Scientist: The target is a bacterial KaiB domain-containing protein.

Target sequence: MTQQALFKFRLYVAGDALNSVQARTNLTALCLIYLAERHEIEIVDVFLEPKRALSDGIFMTPTLVRLAPMPARSIVGNLSQTQPLLQALGLEVPAL

Starting nanobody sequence: QLQLVESGGGLVQAGGSMRLSCAASGTLFMPYMGWHRQAPGKQRELVARIGSRSTYYDDSVKGRFTISRDNTKNTVYLQMNSLKVEDTAVYYCAASPDFSRRGDSAYYDYWGQGTQVTVSS

Co-folded model of the target and the binder:
């Protein structure tokens, strides 16, 4: 069994909007490469759960929230720039 | 590429049991796999989902259905006990890298062809 720290993400999306689809794709790719088997991704569609998004303080989509490890951090946008995303999430940036 | 192939469906009398299997072929590991069903004239609905550290069951099947995953990977089972006529549906296996609380089918990337389960009274 894995004993590594678990990264928990929530991605707030707006249905099939282009930036939302891109963010989901980009987050999935990053997690499979850097966080294989130690991540969870919850999708919150603001069209299906609008009160949940509002109560969570989400006013723009897509928005990524890292819920674990603490402290929580959030990133707005389609997550297209891998290095800034890795740095913002507190992940080791490989010496490229 | 991930292919999902369901098996194990058929006709069963009410109160009976049935086990569905979903074999995933390919090299791609998906953290979430599960079963959805679609009865005639109804929308497809999430029945059960298994992730790396969690399981989910629709309230209509809790206590009667059990989802499990083979430790050797990529095969998911649905054990259905105490079957009712209202369980009659086409059952689809699905897989995805993420999940939604509501189980919206748009957020599953891979689907099987479906297997018919018919429960007769």
């Amino acid at each position: 069994m894995t004993q590594q720290a678990l990264f928990k993400f929530r991605l707030y999306v707006a249905g099939d909007a282009l930036n939302s689809v891109q963010a989901r794709t980009n987050l999935t790719a990053l997690c499979l490469i850097y966080l294989a088997e130690r991540h969870e991704i919850e999708i919150v569609d603001v069209f299906l759960e609008p009160k949940r998004a509002l109560s969570d303080g989400i006013f723009m989509t897509p928005t990524l929230v890292r819920l674990a490890p603490m402290p929580a951090r959030s990133i707005v946008g389609n997550l297209s720039q891998t290095q800034p995303l890795l740095q913002a999430l507190g992940l080791e940036v490989p010496a490229l | 590429q991930l292919q999902l192939v369901e098996s194990g469906g058929g006709l069963v009398q009410a109160g009976g049991s049935m086990r569905l299997s979903c074999a995933a072929s390919g090299t791609l590991f998906m953290p979430y796999m599960g079963w959805h069903r679609q009865a005639p004239g109804k929308q497809r609905e999430l029945v059960a989902r298994i992730g790396s550290r969690s399981t989910y069951y629709d309230d209509s099947v809790k206590g009667r259905f059990t989802i499990s995953r083979d430790n050797t990977k990529n095969t998911v089972y649905l054990q259905m006990n105490s079957l009712k006529v209202e369980d009659t549906a086409v059952y689809y296996c699905a897989a995805s890298p993420d999940f939604s609380r509501r189980g919206d089918s748009a957020y599953y990337d891979y689907w099987g062809q479906g297997t018919q389960v018919t429960v007769s009274s």

Colleague: None of these binders has been made or tested, so all structures and binding effects are predictions.

Scientist: With the starting nanobody as the baseline, what does Y to N at position 107, in CDR3, do?

Colleague: Predicted affinity decreases sharply. The binder's Y107 lies against target R24, I43 and D45, with a hydrogen bond to D45 and a backbone hydrogen bond to R24. With asparagine, the nanobody has no reliable placement on the target. The short amide probably cannot span the surface that the ring covers. Y107 stays.

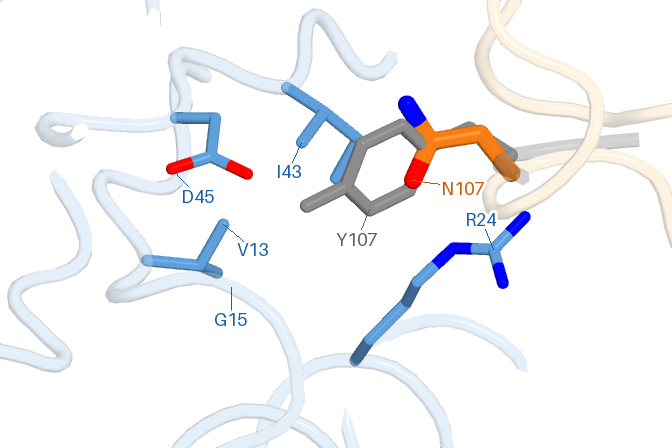
Y to N at position 107, overlaid on the baseline pose, with the old side chain gray, the new one orange and target residues including R24, I43 and D45 blue. The close-ups each come from a single predicted structure, whose polar contacts are dashed; the text counts only contacts that most of the models share.

Scientist: What about R to V at position 102, in the same loop?

Colleague: That is expected to reduce affinity greatly, so arginine remains. R102 rests against target L48 and E49, whereas the valine variant has no dependable bound arrangement. A short, branched side chain may lack the reach to meet this target loop.

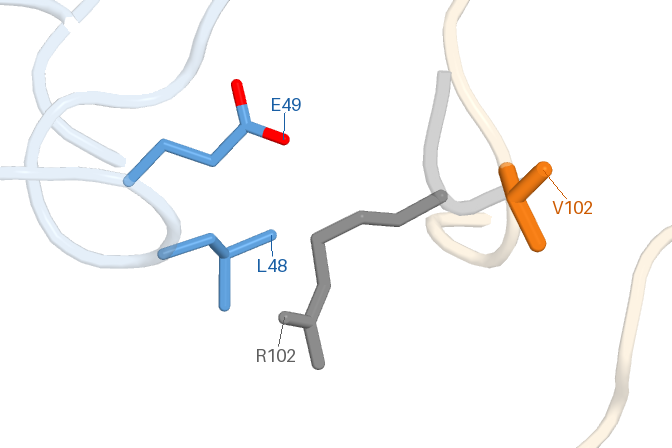
R to V at position 102, beside target L48 and E49.

Scientist: And F to M at position 99, also in CDR3?

Colleague: There is a large decrease in predicted affinity, and the edit is dropped. F99 pairs its backbone with those of target I41 and I43 through hydrogen bonds, while packing against I41 and E42. The methionine variant cannot be placed with confidence. Methionine has the same backbone groups, so I infer that the flat ring helps hold them against the target strand.

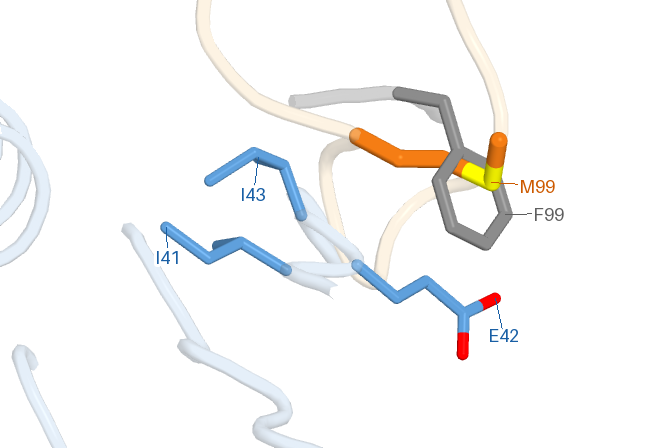
F to M at position 99, overlaid on the baseline pose, with target I41, E42 and I43.

Scientist: Next to it, what happens with D to Y at position 98?

Colleague: Predicted affinity increases, and this becomes the baseline. D98 forms a salt bridge with target R24 and touches I41 and I43. Tyrosine keeps both isoleucine contacts, hydrogen bonds to R24 and also packs against it. Elsewhere, binder S100 gains a hydrogen bond to the target's I43 backbone, while R24 loses its salt bridge with binder D109 and its backbone hydrogen bond with Y107. The added packing and hydrogen bonds apparently outweigh the lost charge pairs.

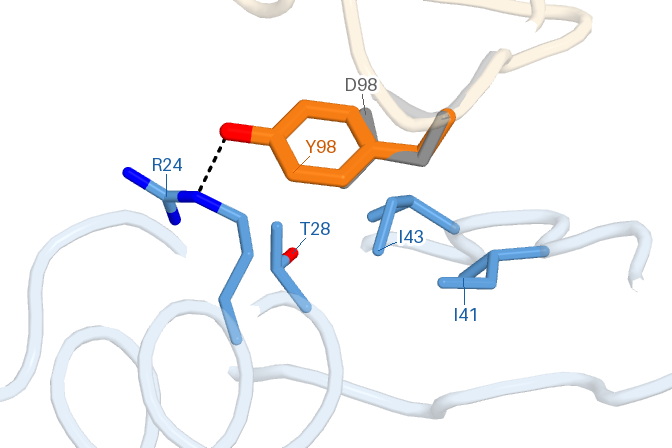
D to Y at position 98, among target R24, T28, I41 and I43.

Scientist: On that baseline, how does R to K at position 102 fare?

Colleague: Expected affinity is essentially unchanged. Lysine touches target L48 and E49 as arginine does, suggesting that either long, positive side chain suits a leucine next to a glutamate. Binder Y32 picks up contact with target E40, and binder R53 hydrogen bonds to the target's Q4 backbone, without a net benefit. The baseline keeps R102.

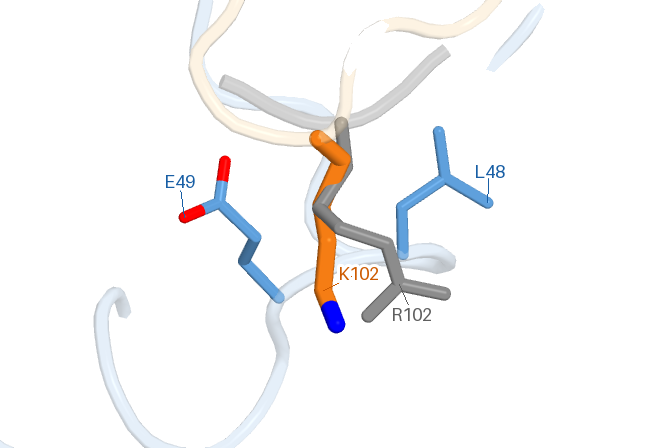
R to K at position 102, beside target L48 and E49.

Scientist: What does Y to I at position 98 give?

Colleague: A steep decrease in predicted affinity, so Y98 stays. Where tyrosine engages target R24, I41 and I43, isoleucine yields no convincing complex. It lacks the ring and hydroxyl, and its branching near the backbone may fit poorly beside the target strand.

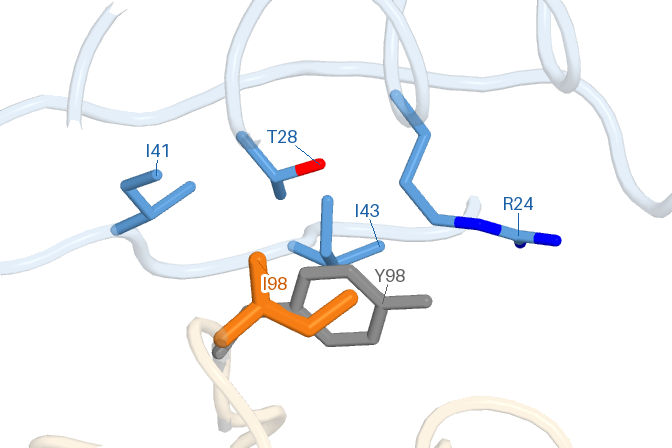
Y to I at position 98, with target R24, T28, I41 and I43.

Scientist: This step combines P to M at position 97 with Y to N at position 107. What follows?

Colleague: The pair is expected to reduce affinity severely and is set aside. In the baseline, P97 in CDR3 sits against T28 on a target helix, and Y107 covers target R24, I43 and D45. The variant has no trustworthy pose. Since N107 is already very damaging alone on the starting nanobody, this says little about M97.

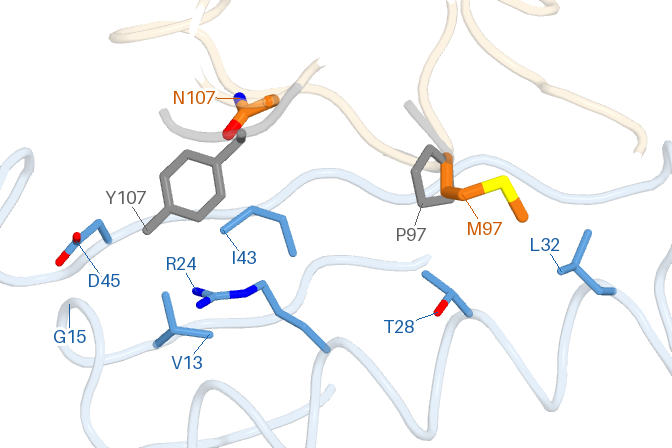
P to M at position 97 and Y to N at position 107, with target residues including R24, T28, I43 and D45.

Scientist: How about Y to A at position 98?

Colleague: Predicted affinity decreases, and the baseline holds. Alanine still touches target I41 and I43 but gives up the packing and hydrogen bond with R24. Binder S100 also loses its bond to the I43 backbone, and Y107 its packing against target D45. A methyl group seems to fit here but is too short to engage R24.

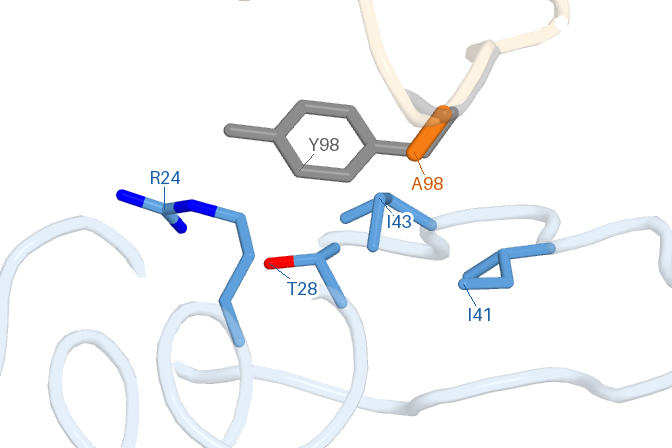
Y to A at position 98, near target R24, T28, I41 and I43.

Scientist: And Y to F at position 98?

Colleague: This too is expected to reduce affinity, so tyrosine is retained. Phenylalanine preserves packing with target R24, I41 and I43, but not the hydrogen bond to R24. Binder S100 loses its bond to I43, and Y107 its packing against R24 and D45, although binder Y32 gains contact with target E40. Only a hydroxyl is removed, which suggests that it both holds R24 and helps seat the surrounding loop.

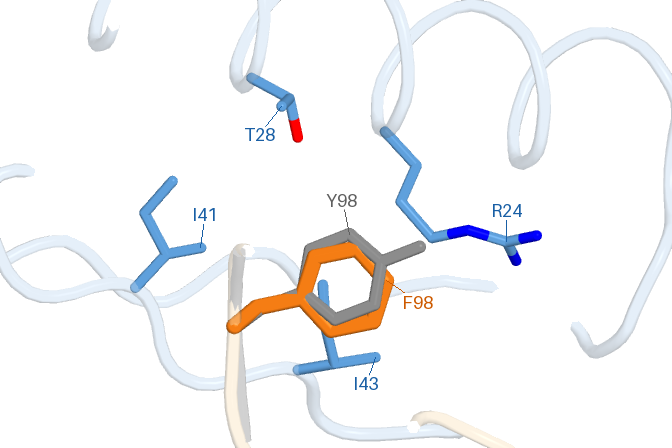
Y to F at position 98, facing target R24, T28, I41 and I43.

Scientist: What comes of R to W at position 101, further along CDR3?

Colleague: Predicted affinity decreases greatly, and R101 stays. That arginine forms a salt bridge with target E42 and lies against target R52 despite their like charges. Tryptophan leaves no well-defined binding position. Losing the salt bridge, or accommodating the rigid bulk, may cost more than removing the repulsion saves.

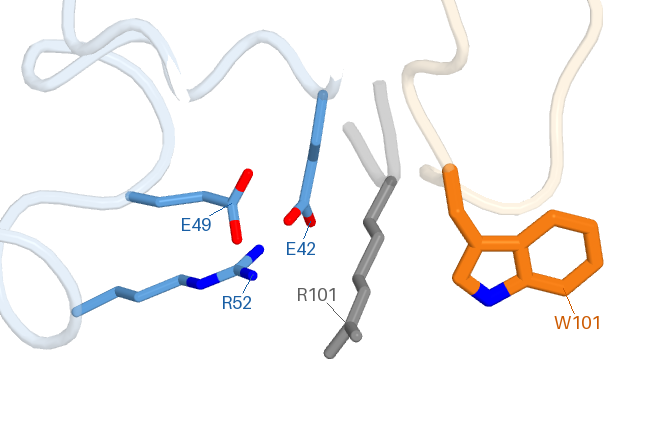
R to W at position 101, with target E42, E49 and R52.

Scientist: Suppose R to Y at position 102 comes with Y to F at position 107?

Colleague: Together they are expected to reduce affinity, and neither is kept. Y102 touches target E49 but no longer L48. F107 retains target I43 while losing R24 and D45, including the hydrogen bond to D45. A new contact appears between binder L28 and target L32. The missing hydroxyl at 107 is a plausible cause, but both sites lose contacts and their effects cannot be separated.

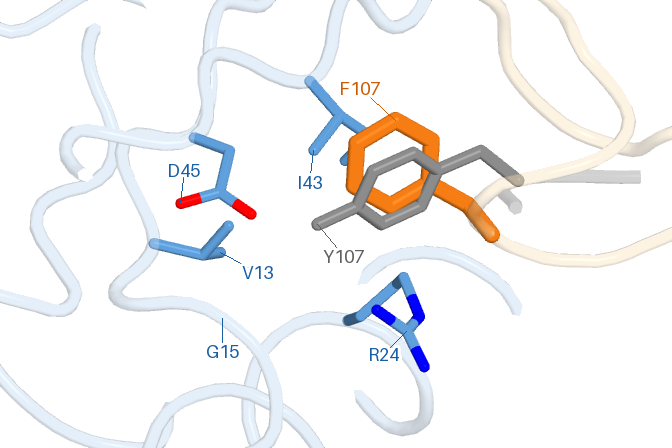
Y to F at position 107, with target residues including R24, I43 and D45.

Scientist: What is the effect of S to T at position 100, in CDR3?

Colleague: It is expected to enhance affinity, and T100 joins the baseline. Serine hydrogen bonds to the backbone of target I43, whereas threonine packs against that residue, probably helped by its extra methyl group. Nearby, binder R101 switches its salt bridge from target E42 to E49, R102 loses its packing with E49, and D104 gains contact with target L48. The benefit may come from the local packing, this rearrangement or both.

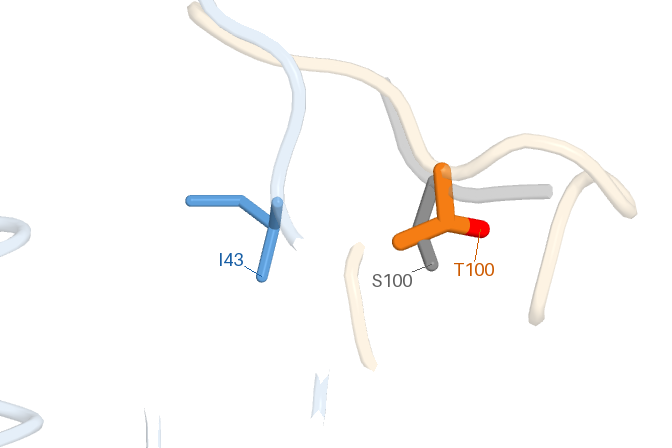
S to T at position 100, beside target I43.

Scientist: Moving to CDR1, what about Y to F at position 32?

Colleague: Predicted affinity stays about level, so the baseline is unchanged. Either ring rests against target E40, suggesting that this hydroxyl is dispensable. In CDR2, R53 gains a backbone hydrogen bond to E40 and S54 also hydrogen bonds to it, yet these bring no clear advantage.

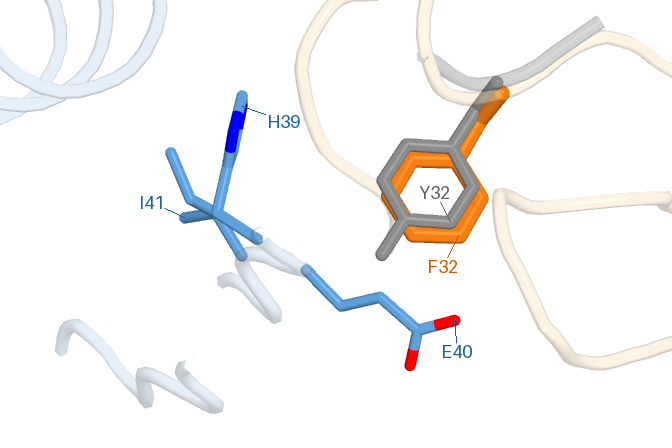
Y to F at position 32, with target H39, E40 and I41.

Scientist: How do S to K at position 54 and F to Y at position 99 do together?

Colleague: They make little difference to expected affinity and are not carried forward. In CDR2, S54 only grazes target E40, and lysine puts a positive charge near target K8. Y99 preserves phenylalanine's backbone bonds to target I41 and I43 and its packing with I41 and E42. Tyrosine therefore looks tolerated, though the two edits could be offsetting each other.

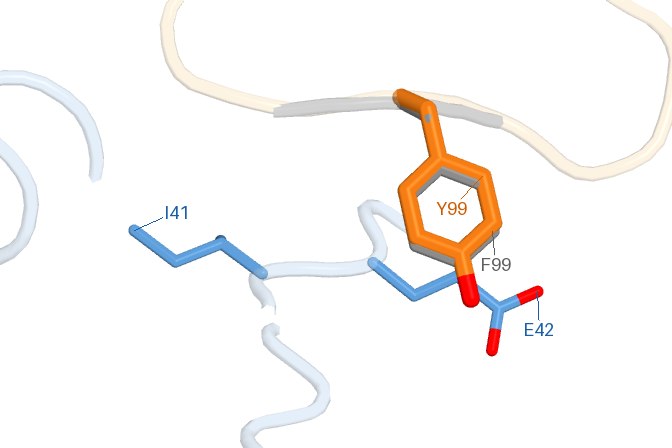
F to Y at position 99, beside target I41 and E42.

Scientist: And P to W at position 97?

Colleague: Predicted affinity decreases by a wide margin, so proline stays. Tryptophan keeps the contact with target T28 and extends to L32. Binder T100 loses target I43, while R102 replaces D104 in packing against target L48. These contacts do not readily explain so large a loss. Proline may hold CDR3 in a useful shape that extra hydrophobic surface cannot make up for.

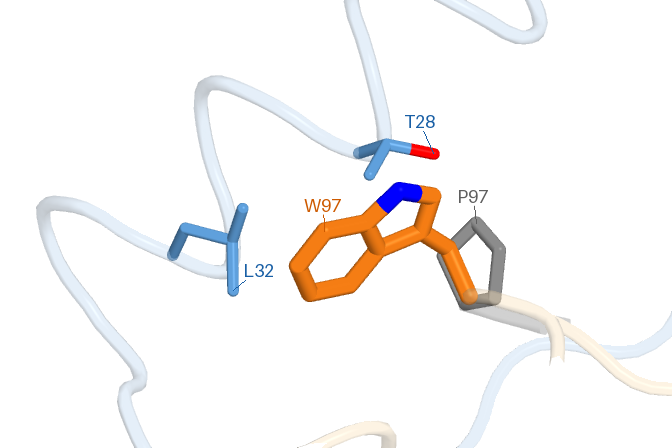
P to W at position 97, with target T28 and L32.

Scientist: This step pairs Y to F at position 32 with S to V at position 52, in CDR2. What happens?

Colleague: Predicted affinity increases, and both edits enter the baseline. S52 only brushes target H39 and E40, whereas valine packs against L6 and E40 and makes a backbone hydrogen bond to E40. F32 keeps its contact with E40, and binder R53 and S54 gain hydrogen bonds to it. Those two bonds also appear with F32 alone, which is neutral, so the gain points to V52, at least alongside F32. Its nonpolar side chain plausibly suits the leucine and the carbon stem of the glutamate.

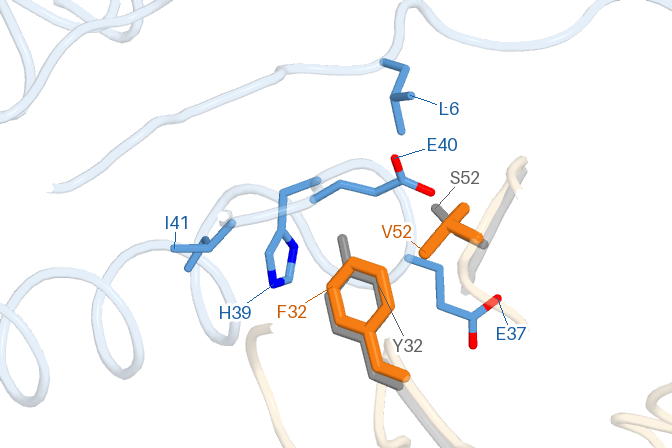
S to V at position 52 and Y to F at position 32, with target residues including L6, H39 and E40.

Scientist: What does R to G at position 102 do?

Colleague: It is expected to reduce affinity drastically, and R102 remains. In this baseline, arginine hydrogen bonds to the backbone of target L48, while glycine makes no lasting contact. Binder D104 also loses L48, and Y98 and Y107 stop packing against target R24, although V52 gains target E37. Removing the long side chain and freeing the backbone may loosen much of CDR3.

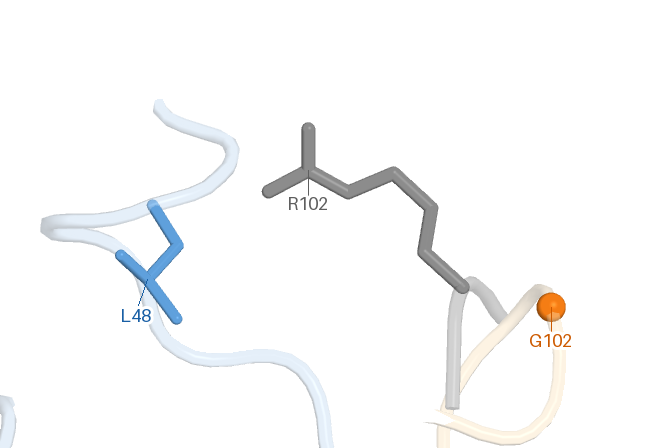
R to G at position 102, near target L48.

Scientist: And F to W at position 99 with T to D at position 100?

Colleague: Predicted affinity decreases steeply, so neither is adopted. F99 and T100 normally lie along the target strand from I41 to I43, but this variant finds no reliable bound position. Tryptophan may be too bulky, or aspartate's charge may be unwelcome against I43. This step cannot distinguish them.

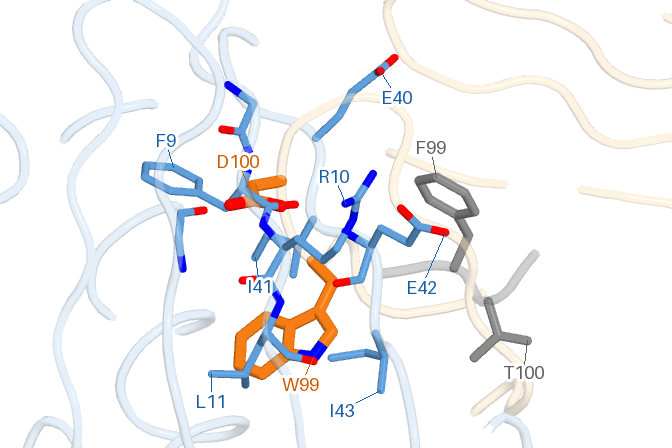
F to W at position 99 and T to D at position 100, overlaid on the baseline pose, with target residues including I41, E42 and I43.

Scientist: Which design ranks best overall?

Colleague: The one with Y to F at position 32, S to V at position 52, D to Y at position 98 and S to T at position 100. Its predicted affinity is far above that of the start, and its interface is modelled with confidence.

Final sequence: QLQLVESGGGLVQAGGSMRLSCAASGTLFMPFMGWHRQAPGKQRELVARIGVRSTYYDDSVKGRFTISRDNTKNTVYLQMNSLKVEDTAVYYCAASPYFTRRGDSAYYDYWGQGTQVTVSS

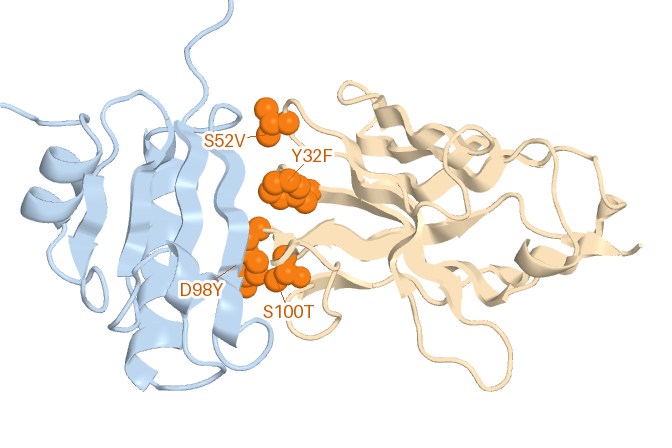
The whole final complex, with the target pale blue, the binder pale orange and side chains that differ from the start as orange spheres.

Scientist: So what does this target want from a binder?

Colleague: The predictions favor a CDR3 that pairs with the target strand at I41 and I43, with phenylalanine, or possibly tyrosine, at binder position 99 and threonine at 100. They favor tyrosines at 98 and 107, combining ring packing with hydrogen bonds to target R24 and D45 respectively. Around these, they prefer proline at 97, arginine at 101 near the target's glutamates, and a long, positive side chain at 102. Outside CDR3, they favor valine at 52 against target L6 and E40, with an aromatic ring at 32.

They argue against tryptophan at 97 or 101, methionine at 99, valine or glycine at 102, asparagine at 107, and purely nonpolar replacements at 98, especially isoleucine.